Student: The target is a DUF1834 family protein from Parabacteroides: MKHILEAVMERLQEQVPDLRYIAEDWGQLDFYNDAPPVKFPCALISVSNIKFESQTAGTRWATMTILIRVADAPAVSGTMAAPEAYRNRAFAIFDLMDTIGNVLYAFGGDEFNELEQKTITHYSREDAIREYAMLFETEYAIDSE

The starting antibody Fv, numbered sequentially along each chain, is: VH: EVQLVESGGGLVQPGGSLRLSCAASEFTLENYRMSWVRQAPGKGLEWVSVILALGWTNYADSVKGRFTISRDNSKNTLYLQMNSLRAEDTGVYYCARDGQQDGFYWGQGTLVTVSS VL: DIQMTQSPSSLSASVGDRVTITCQASQDVYYDLNWYQQKPGKAPKLLIFDITNLQTGVPSRFSASGSGTDFTFTISSLQPEDIATYYCHQDDWFGATFGQGTRLEIK

In silico complex, binder last:
């Protein structure tokens, strides 16, 4: 459902101004020649799964799983031996994810149910990019007419 | 139209203090990452400080411990408190708004002169 | 800290010449690399953002390219009004770094 993704992206743009790049995930962090075509910190939004339920009485429901890849590229150490400013820079992605979670908490529209946050998963990368995947779930009715 | 108007510059003696203001109009300042950038006479641009929309702050090493960036959201105004001023702090100070997906939008600057 | 090194530091060229300015970062700056024009007594003016994107109202004779750590800014046919100092700019959400500037003059 295209407009659900657009609603989430617009919500993030309006309510999480420290995100410097918000887009549909088309492989910006995965398939690039020299560098990902993004600014950091970024959020890349995709649908990871849609499950269709069989319903009696003519109403069908879909459960949509929305994946938000949150990424940052700090060039500093986050160790407890590092200066506090370096640690603050390295850990800023966690405050960003907390904000995203809060902004999307119970966010819904006329055509989709309130989002429920499901997981945050760390993705280890071989480059300097730090990435986490935030998983949200919503439901919407499919017209049977 | 978006406007950033800096004020509060002037002549101050070394070791003195000065507070710069940047009044924003046509946008809500607290929703943007905001920076101070300075330029010494005849020299290039030097980033000084930033405040994130989240409220976190950071500073260039040359001013850390002496300068404090802040904002008053009820007045839609950004501030730079400059203490223990040195001759090398002399320059034009620009207030800048970071666009979410583009470069800086600049004010016109205010001159700070640190001289005996 | 990221360092941005511009070359040349100053440049003289004739009207109609192709002018090229380079900027080298000490580390990968990804897509957050911009170019500004500054005329004496004025605030910097954004010309190009995100490496290649021309800002609205900027003449098409301005262009830029690059990736990773190496970036190039080009004026295809120099005009008298292009006399200015040009800066590359790397931005990060906790700070920024500018090149030292390239002063452009007409011969």
């Amino acid at each position: 459902m295209k407009h659900i993704l657009e609603a989430v992206m617009e919500r993030l743009q309006e309510q999480v101004p420290d995100l410097r790049y918000i887009a549909e995930d088309w492989g910006q962090l995965d398939f690039y020649n020299d560098a990902p075509p993004v600014k950091f910190p970024c959020a890349l939004i995709s649908v990871s799964n849609i499950k269709f339920e069989s319903q009696t009485a003519g109403t069908r429901w879909a459960t949509m799983t929305i994946l938000i890849r949150v990424a940052d590229a700090p060039a500093v150490s986050g160790t407890m031996a590092a200066p506090e400013a370096y640690r603050n820079r390295a850990f800023a992605i966690f405050d960003l994810m907390d904000t995203i979670g809060n902004v999307l908490y119970a966010f819904g529209g006329d055509e989709f149910n309130e989002l429920e946050q499901k997981t945050i998963t760390h993705y280890s990368r071989e480059d300097a990019i730090r990435e986490y995947a935030m998983l949200f779930e919503t439901e919407y009715a499919i017209d049977s007419e | 139209e978006v406007q950033l108007v800096e004020s509060g510059g002037g002549l101050v003696q070394p070791g003195g203090s000065l507070r710069l203001s940047c009044a924003a109009s046509e946008f809500t300042l607290e929703n943007y990452r905001m920076s101070w950038v300075r330029q010494a006479p005849g020299k290039g641009l030097e980033w000084v400080s930033v405040i994130l929309a989240l409220g976190w702050t950071n500073y260039a090493d040359s001013v850390k411990g002496r300068f404090t960036i802040s904002r008053d959201n009820s007045k839609n105004t950004l501030y730079l408190q400059m203490n223990s001023l040195r001759a090398e702090d002399t320059g034009v100070y620009y207030c800048a708004r970071d666009g979410q997906q583009d470069g800086f939008y600049w004010g016109q600057g205010t001159l700070v002169t640190v001289s005996s | 800290d990221i360092q941005m090194t511009q070359s040349p530091s100053s440049l003289s060229a004739s009207v109609g010449d192709r002018v090229t300015i380079t900027c080298q970062a000490s580390q990968d700056v990804y897509y957050d690399l911009n170019w500004y024009q500054q005329k004496p007594g004025k605030a910097p003016k954004l010309l190009i953002f995100d490496i290649t994107n021309l800002q609205t109202g900027v003449p098409s004779r301005f262009s830029a390219s690059g990736s990773g750590t190496d970036f190039t800014f080009t004026i295809s046919s120099l005009q008298p009004e292009d006399i200015a100092t040009y800066y590359c700019h790397q931005d990060d959400w906790f700070g920024a770094t500018f090149g030292q500037g390239t002063r452009l003059e007409i011969k």

Tutor: All structures and binding effects here are computed predictions, not experimental findings.

Student: The first mutant has heavy L to F at position 52, light D to S at 91 and light F to L at 94. L52 grazes target D18, D91 salt-bridges target R20, and F94 rests on target R89 and A92. Is this beneficial, detrimental or neutral?

Tutor: Strongly detrimental, by prediction, so the starting design remains the template. No reliable pose emerges, but serine cannot balance R20's charge, which may contribute.

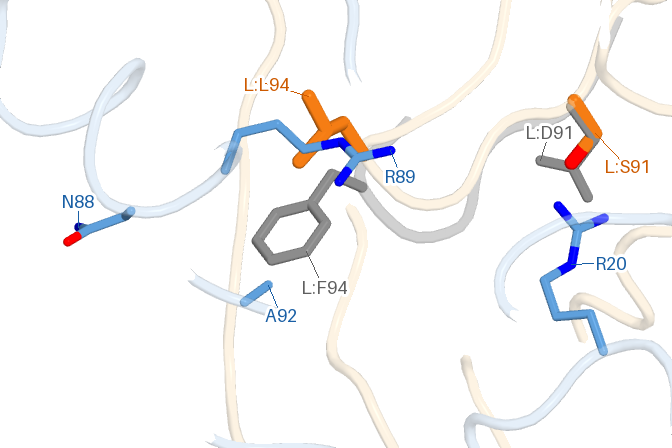
Light F94L and D91S, overlaid on the template's pose near target R20 and R89, with old side chains gray, new ones orange and target residues blue. Only one of the repeated predictions is pictured each time, with dashes for its possible hydrogen bonds; the description keeps to bonds found in a majority of the models.

Student: Take heavy Q to M at position 100, light D to E at 50 and light W to E at 93. Q100 hydrogen-bonds to target Q13's backbone, D50 pairs with target K39, and W93 lies among target D18, P41, D72, R89, A92 and L96. Is binding tightened or loosened?

Tutor: Greatly loosened, the model suggests, and the pose is uncertain. Glutamate at 93 plausibly suits neither the greasy surface nor the two aspartates.

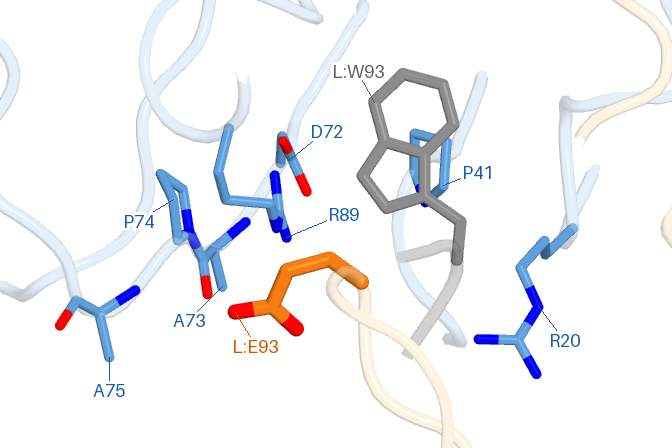
Light W93E, overlaid on the template's pose near target P41, D72 and R89.

Student: How would heavy N to V at position 31, light Y to R at 30 and light Y to L at 31 change the interaction? N31 brushes target P17, Y30 covers target A35, P36, F40, A73 and I129, and Y31 meets target P36 and P37.

Tutor: They are predicted to weaken it. The placement is unclear, but flat rings stack well against prolines, and both tyrosines are gone.

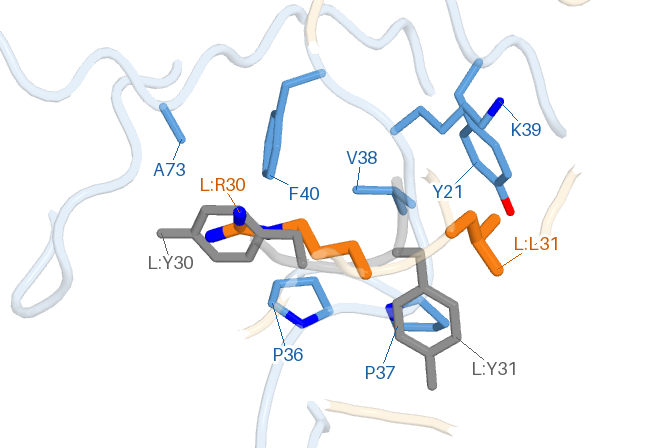
Light Y30R and Y31L near target P36, P37 and F40.

Student: Label this light-chain set: Y to V at position 30, D to Y at 92, W to E at 93 and F to W at 94. D92 salt-bridges target R89, which W93 and F94 also touch, while Y30 covers the target's P36 patch.

Tutor: Heavily detrimental in the model, with no trustworthy pose. Removing R89's charge partner while reshaping its surroundings could be responsible.

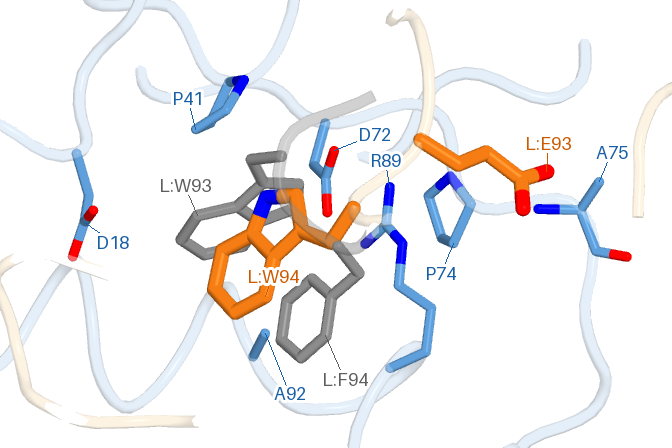
Light W93E and F94W, overlaid on the template's pose near target D72, R89 and A92.

Student: Consider heavy L to D at position 54, heavy D to K at 98 and light F to P at 94. L54 touches target D18 and T99, D98 pairs with target R20, and F94 leans on target R89. Tighter or looser?

Tutor: Much looser, as computed. The pose is unresolved, though repulsion seems plausible: an acid is introduced near D18 and a base near R20.

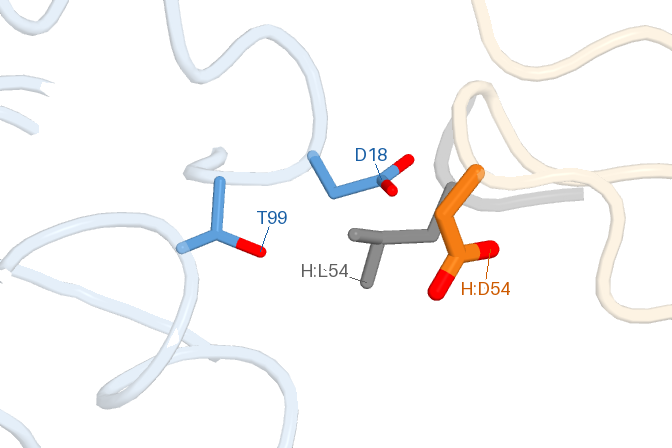
Heavy L54D, overlaid on the template's pose near target D18 and T99.

Student: What about heavy N to P at position 31, R to E at 33 and Q to L at 100, with light D to R at 92? N31 skims target P17, R33 sits near the like-charged target R20, Q100 bonds to target Q13, and D92 pairs with target R89.

Tutor: Predicted binding weakens sharply, without a dependable pose. Any relief at 33 may be outweighed by setting an arginine against R89.

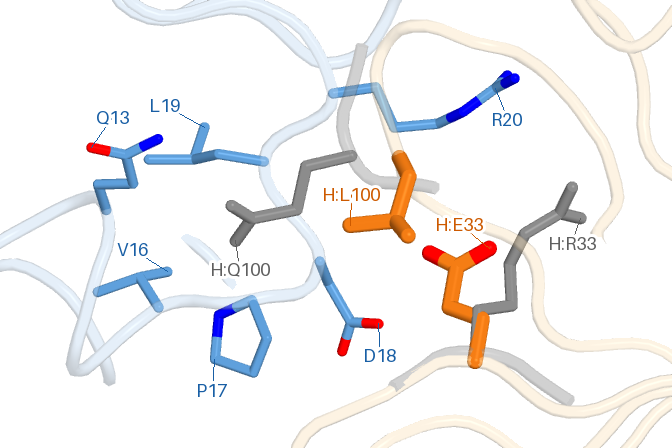
Heavy Q100L and R33E, overlaid on the template's pose near target Q13 and R20.

Student: Which label fits heavy L to F at position 54, with light D to E at 28, Y to F at 30 and D to E at 91? L54 meets target D18, D28 grazes target D34 and A35, Y30 covers target F40, and D91 pairs with target R20.

Tutor: Detrimental, the prediction says. The substitutions are chemically mild, and with the pose in doubt, contacts offer no explanation.

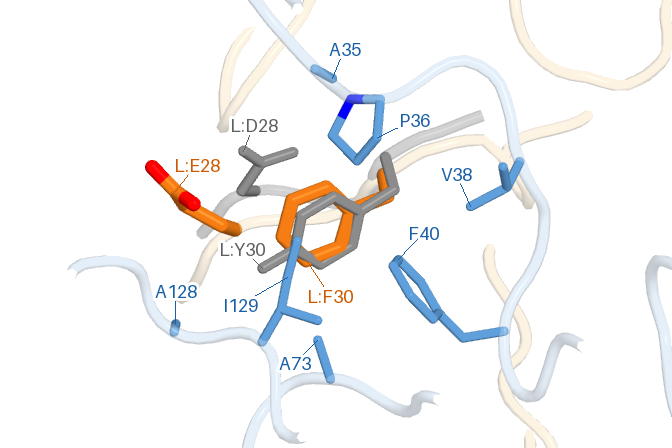
Light Y30F and D28E near target A35, P36 and F40.

Student: Do heavy L to G at position 54, heavy Q to T at 100 and light Y to S at 31 tighten or loosen binding? The originals contact target D18 and T99, target Q13, and target P36 and P37, respectively.

Tutor: They loosen it greatly in the model, which settles on no pose. Every side chain shrinks, so lost contact surface is a reasonable guess.

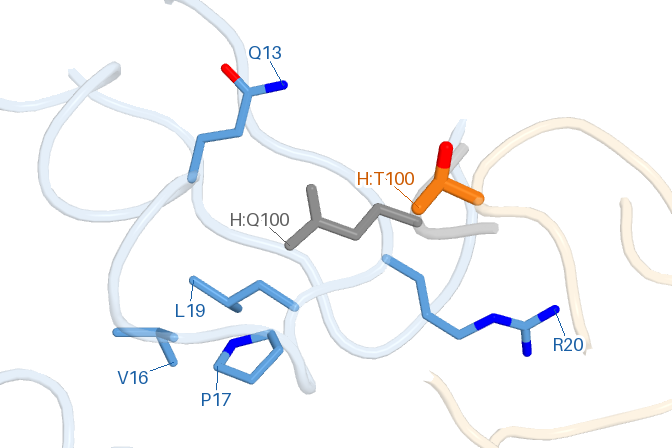
Heavy Q100T near target Q13, V16 and L19.

Student: How would heavy D to E at position 98 act together with light D to G at 32, D to N at 50 and D to E at 92? D98 and D32 pair with target R20, D32 and D50 touch target K39, and D92 pairs with target R89.

Tutor: Binding is expected to weaken severely. No pose is convincing, but losing two acids around R20 and K39 probably hurts.

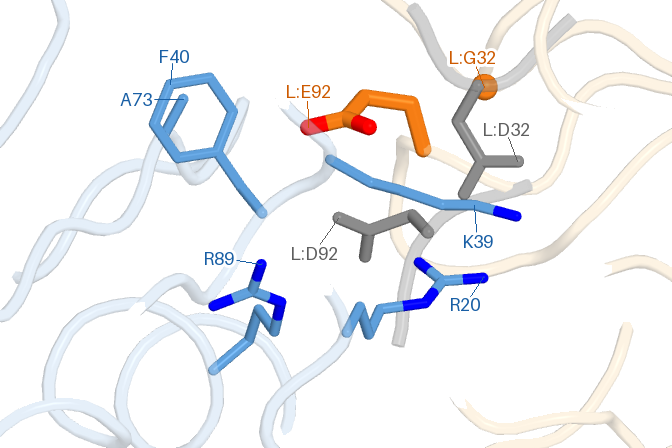
Light D92E and D32G near target R20, K39 and R89.

Student: Classify heavy D to S at position 98 and D to E at 102, with light W to L at 93 and A to S at 96. D98 salt-bridges target R20, D102 grazes target K39, W93 spans target P41, D72, R89 and their neighbors, and A96 has no steady contact.

Tutor: Beneficial, by prediction, and this mutant becomes the template. S98 and S96 make no lasting contact, E102 forms a backbone hydrogen bond with K39, and L93 keeps only P41 and R89. Heavy Q100 now nestles against target Q13 and I22, and heavy Q101 bonds backbone to backbone with R20. Perhaps that loop seats better, though no single substitution can be credited.

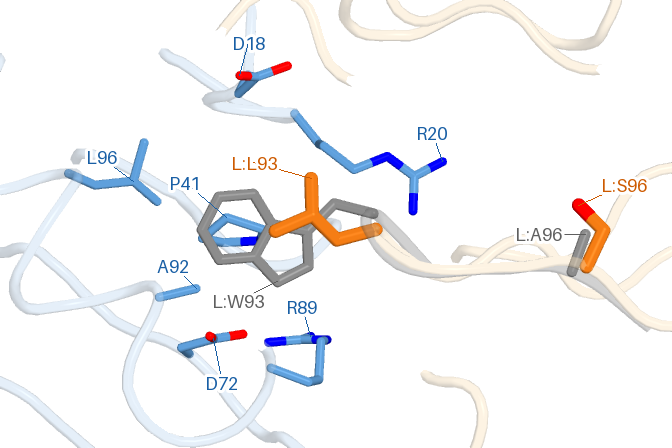
Light W93L and A96S near target P41, D72 and R89.

Student: Take heavy N to R at position 31, heavy Q to R at 100 and light F to M at 94. N31 brushes target P17. Q100 now touches target Q13, L19, R20 and I22 and bonds to the V16 and L19 backbone, while F94 meets target N88 and R89. Tightened or loosened?

Tutor: Greatly tightened, as modelled, so all three join the template. R31 salt-bridges target E14 and bonds to its backbone. R100 hydrogen-bonds to the backbone of Q13, V16 and L19, and M94 retains N88 and R89. Heavy N58 also gains a bond to target A85's backbone. Arginine's reach and multiple donors likely suit the exposed carbonyls, but the substitutions share the credit.

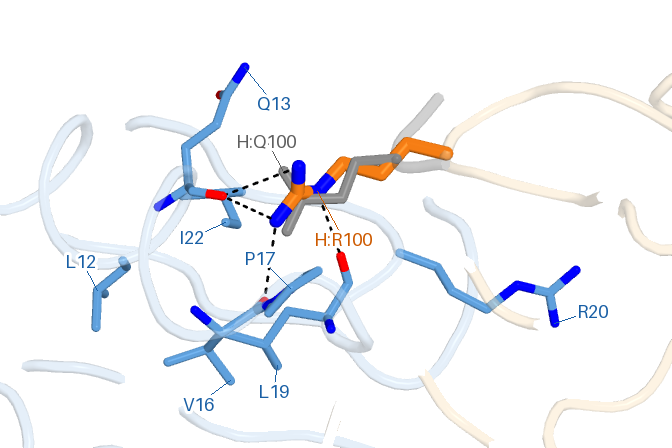
Heavy Q100R near target Q13, V16 and L19.

Student: How would heavy R to W at position 33, N to H at 58, R to M at 100 and Q to W at 101 change things? R33 is near target R20, N58 bonds to target A85 and N88, R100 holds the target backbone, and Q101 skims target R20, Y21 and K39.

Tutor: Modelled binding becomes far weaker. W33 bonds to target D18, and W101 bonds to target Q13 and rests on Y21 and I22. Yet H58 loses steady contact, and M100 fills space without hydrogen bonding. The added bulk apparently cannot replace those polar links.

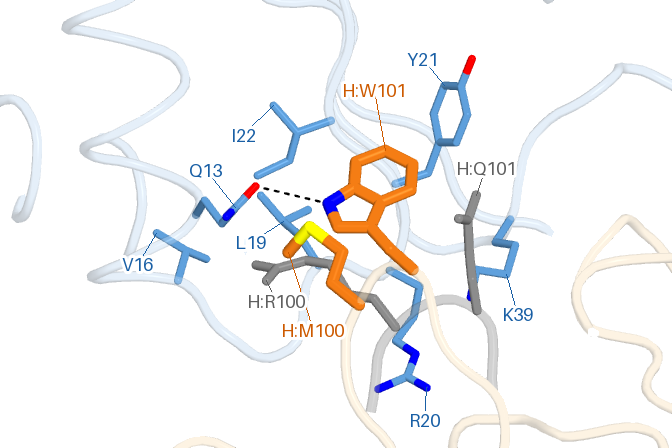
Heavy R100M and Q101W near target Q13, Y21 and I22.

Student: Give a label to heavy A to K at position 53, heavy L to M at 54 and light L to V at 93. A53 and L54 touch target P17 and make backbone hydrogen bonds with target D18, and L93 meets target P41 and R89.

Tutor: Strongly detrimental, by computation, leaving no credible pose. Lysine may crowd the close approach that alanine allows.

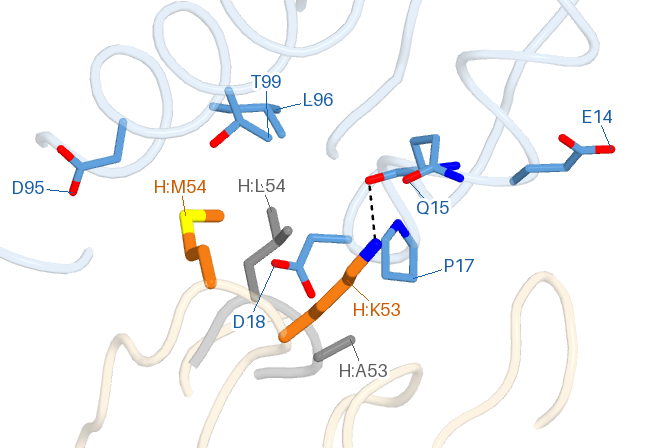
Heavy L54M and A53K near target P17, D18 and T99.

Student: With heavy W to Y at position 56, R to I at 100 and E to D at 102, is binding tighter or looser? W56 lies on target D95 and L96, R100 bonds to the target backbone, and E102 now has no steady partner.

Tutor: Looser, it is predicted. Y56 hydrogen-bonds to D95, and D102 makes a backbone bond with target K39. I100 fits against target Q13, L19 and I22, but its side chain donates no hydrogen bonds, a likely cost shared with methionine.

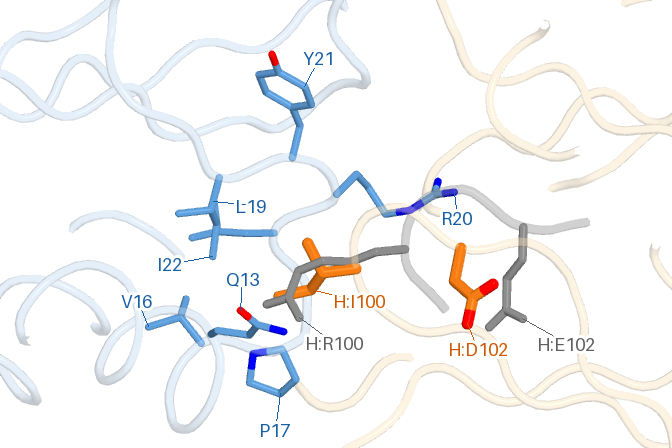
Heavy R100I and E102D near target Q13, L19 and I22.

Student: How would heavy L to A at position 52, heavy Y to E at 59 and light D to E at 92 affect binding? L52 rests on target D18, Y59 grazes target A85, and D92 pairs with target R89.

Tutor: They would weaken it, the model indicates. E92 keeps the salt bridge, but A52 hardly reaches D18, E59 makes no steady contact, and heavy N58 loses its bonds to target A85 and N88. The heavy-chain changes therefore seem the likelier cause.

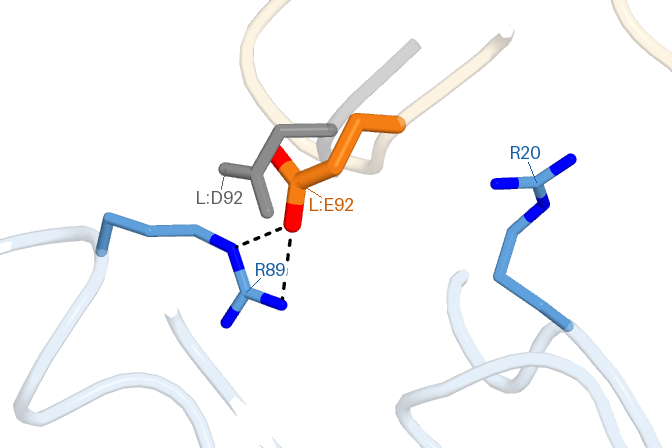
Light D92E near target R20 and R89.

Student: Which design is best overall, and what does this target want?

Tutor: The best carries heavy R31, S98, R100 and E102 with light L93, M94 and S96, and is predicted to bind far better than the start: VH: EVQLVESGGGLVQPGGSLRLSCAASEFTLERYRMSWVRQAPGKGLEWVSVILALGWTNYADSVKGRFTISRDNSKNTLYLQMNSLRAEDTGVYYCARSGRQEGFYWGQGTLVTVSS VL: DIQMTQSPSSLSASVGDRVTITCQASQDVYYDLNWYQQKPGKAPKLLIFDITNLQTGVPSRFSASGSGTDFTFTISSLQPEDIATYYCHQDDLMGSTFGQGTRLEIK

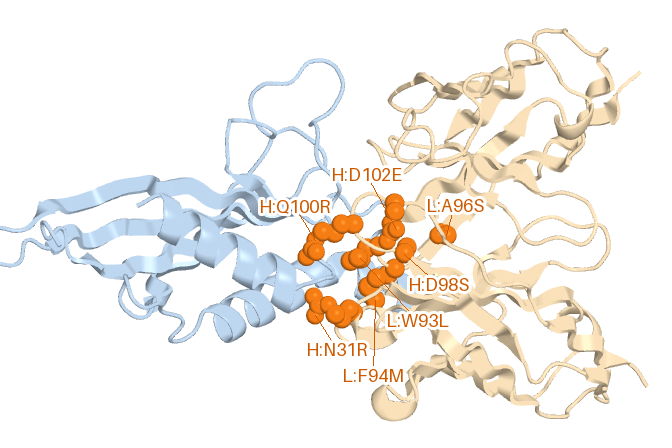
The final complex, with the target pale blue, the binder pale orange and side chains that differ from the start as orange spheres.

Substitutions always came in groups, so individual roles are inferred. The predictions favor a long hydrogen-bond donor at heavy 100 for the target backbone at Q13, V16 and L19, and a positive charge at heavy 31 for target E14. They favor acids at light 32, 50, 91 and 92 facing target R20, K39 and R89, while heavy 98 can do without one.

They also favor tyrosines at light 30 and 31 over target P36, P37 and F40, and nonpolar leucine and methionine at light 93 and 94 beside R89. Heavy L52, A53 and L54 suit target P17 and D18, with heavy W56 on target D95 and L96 and heavy N58 bonding to target A85 and N88. The predictions argue against stripping the light-chain acids, placing like charges together, putting glutamate at light 93, or trading the hydrogen bonds at heavy 100 for nonpolar bulk.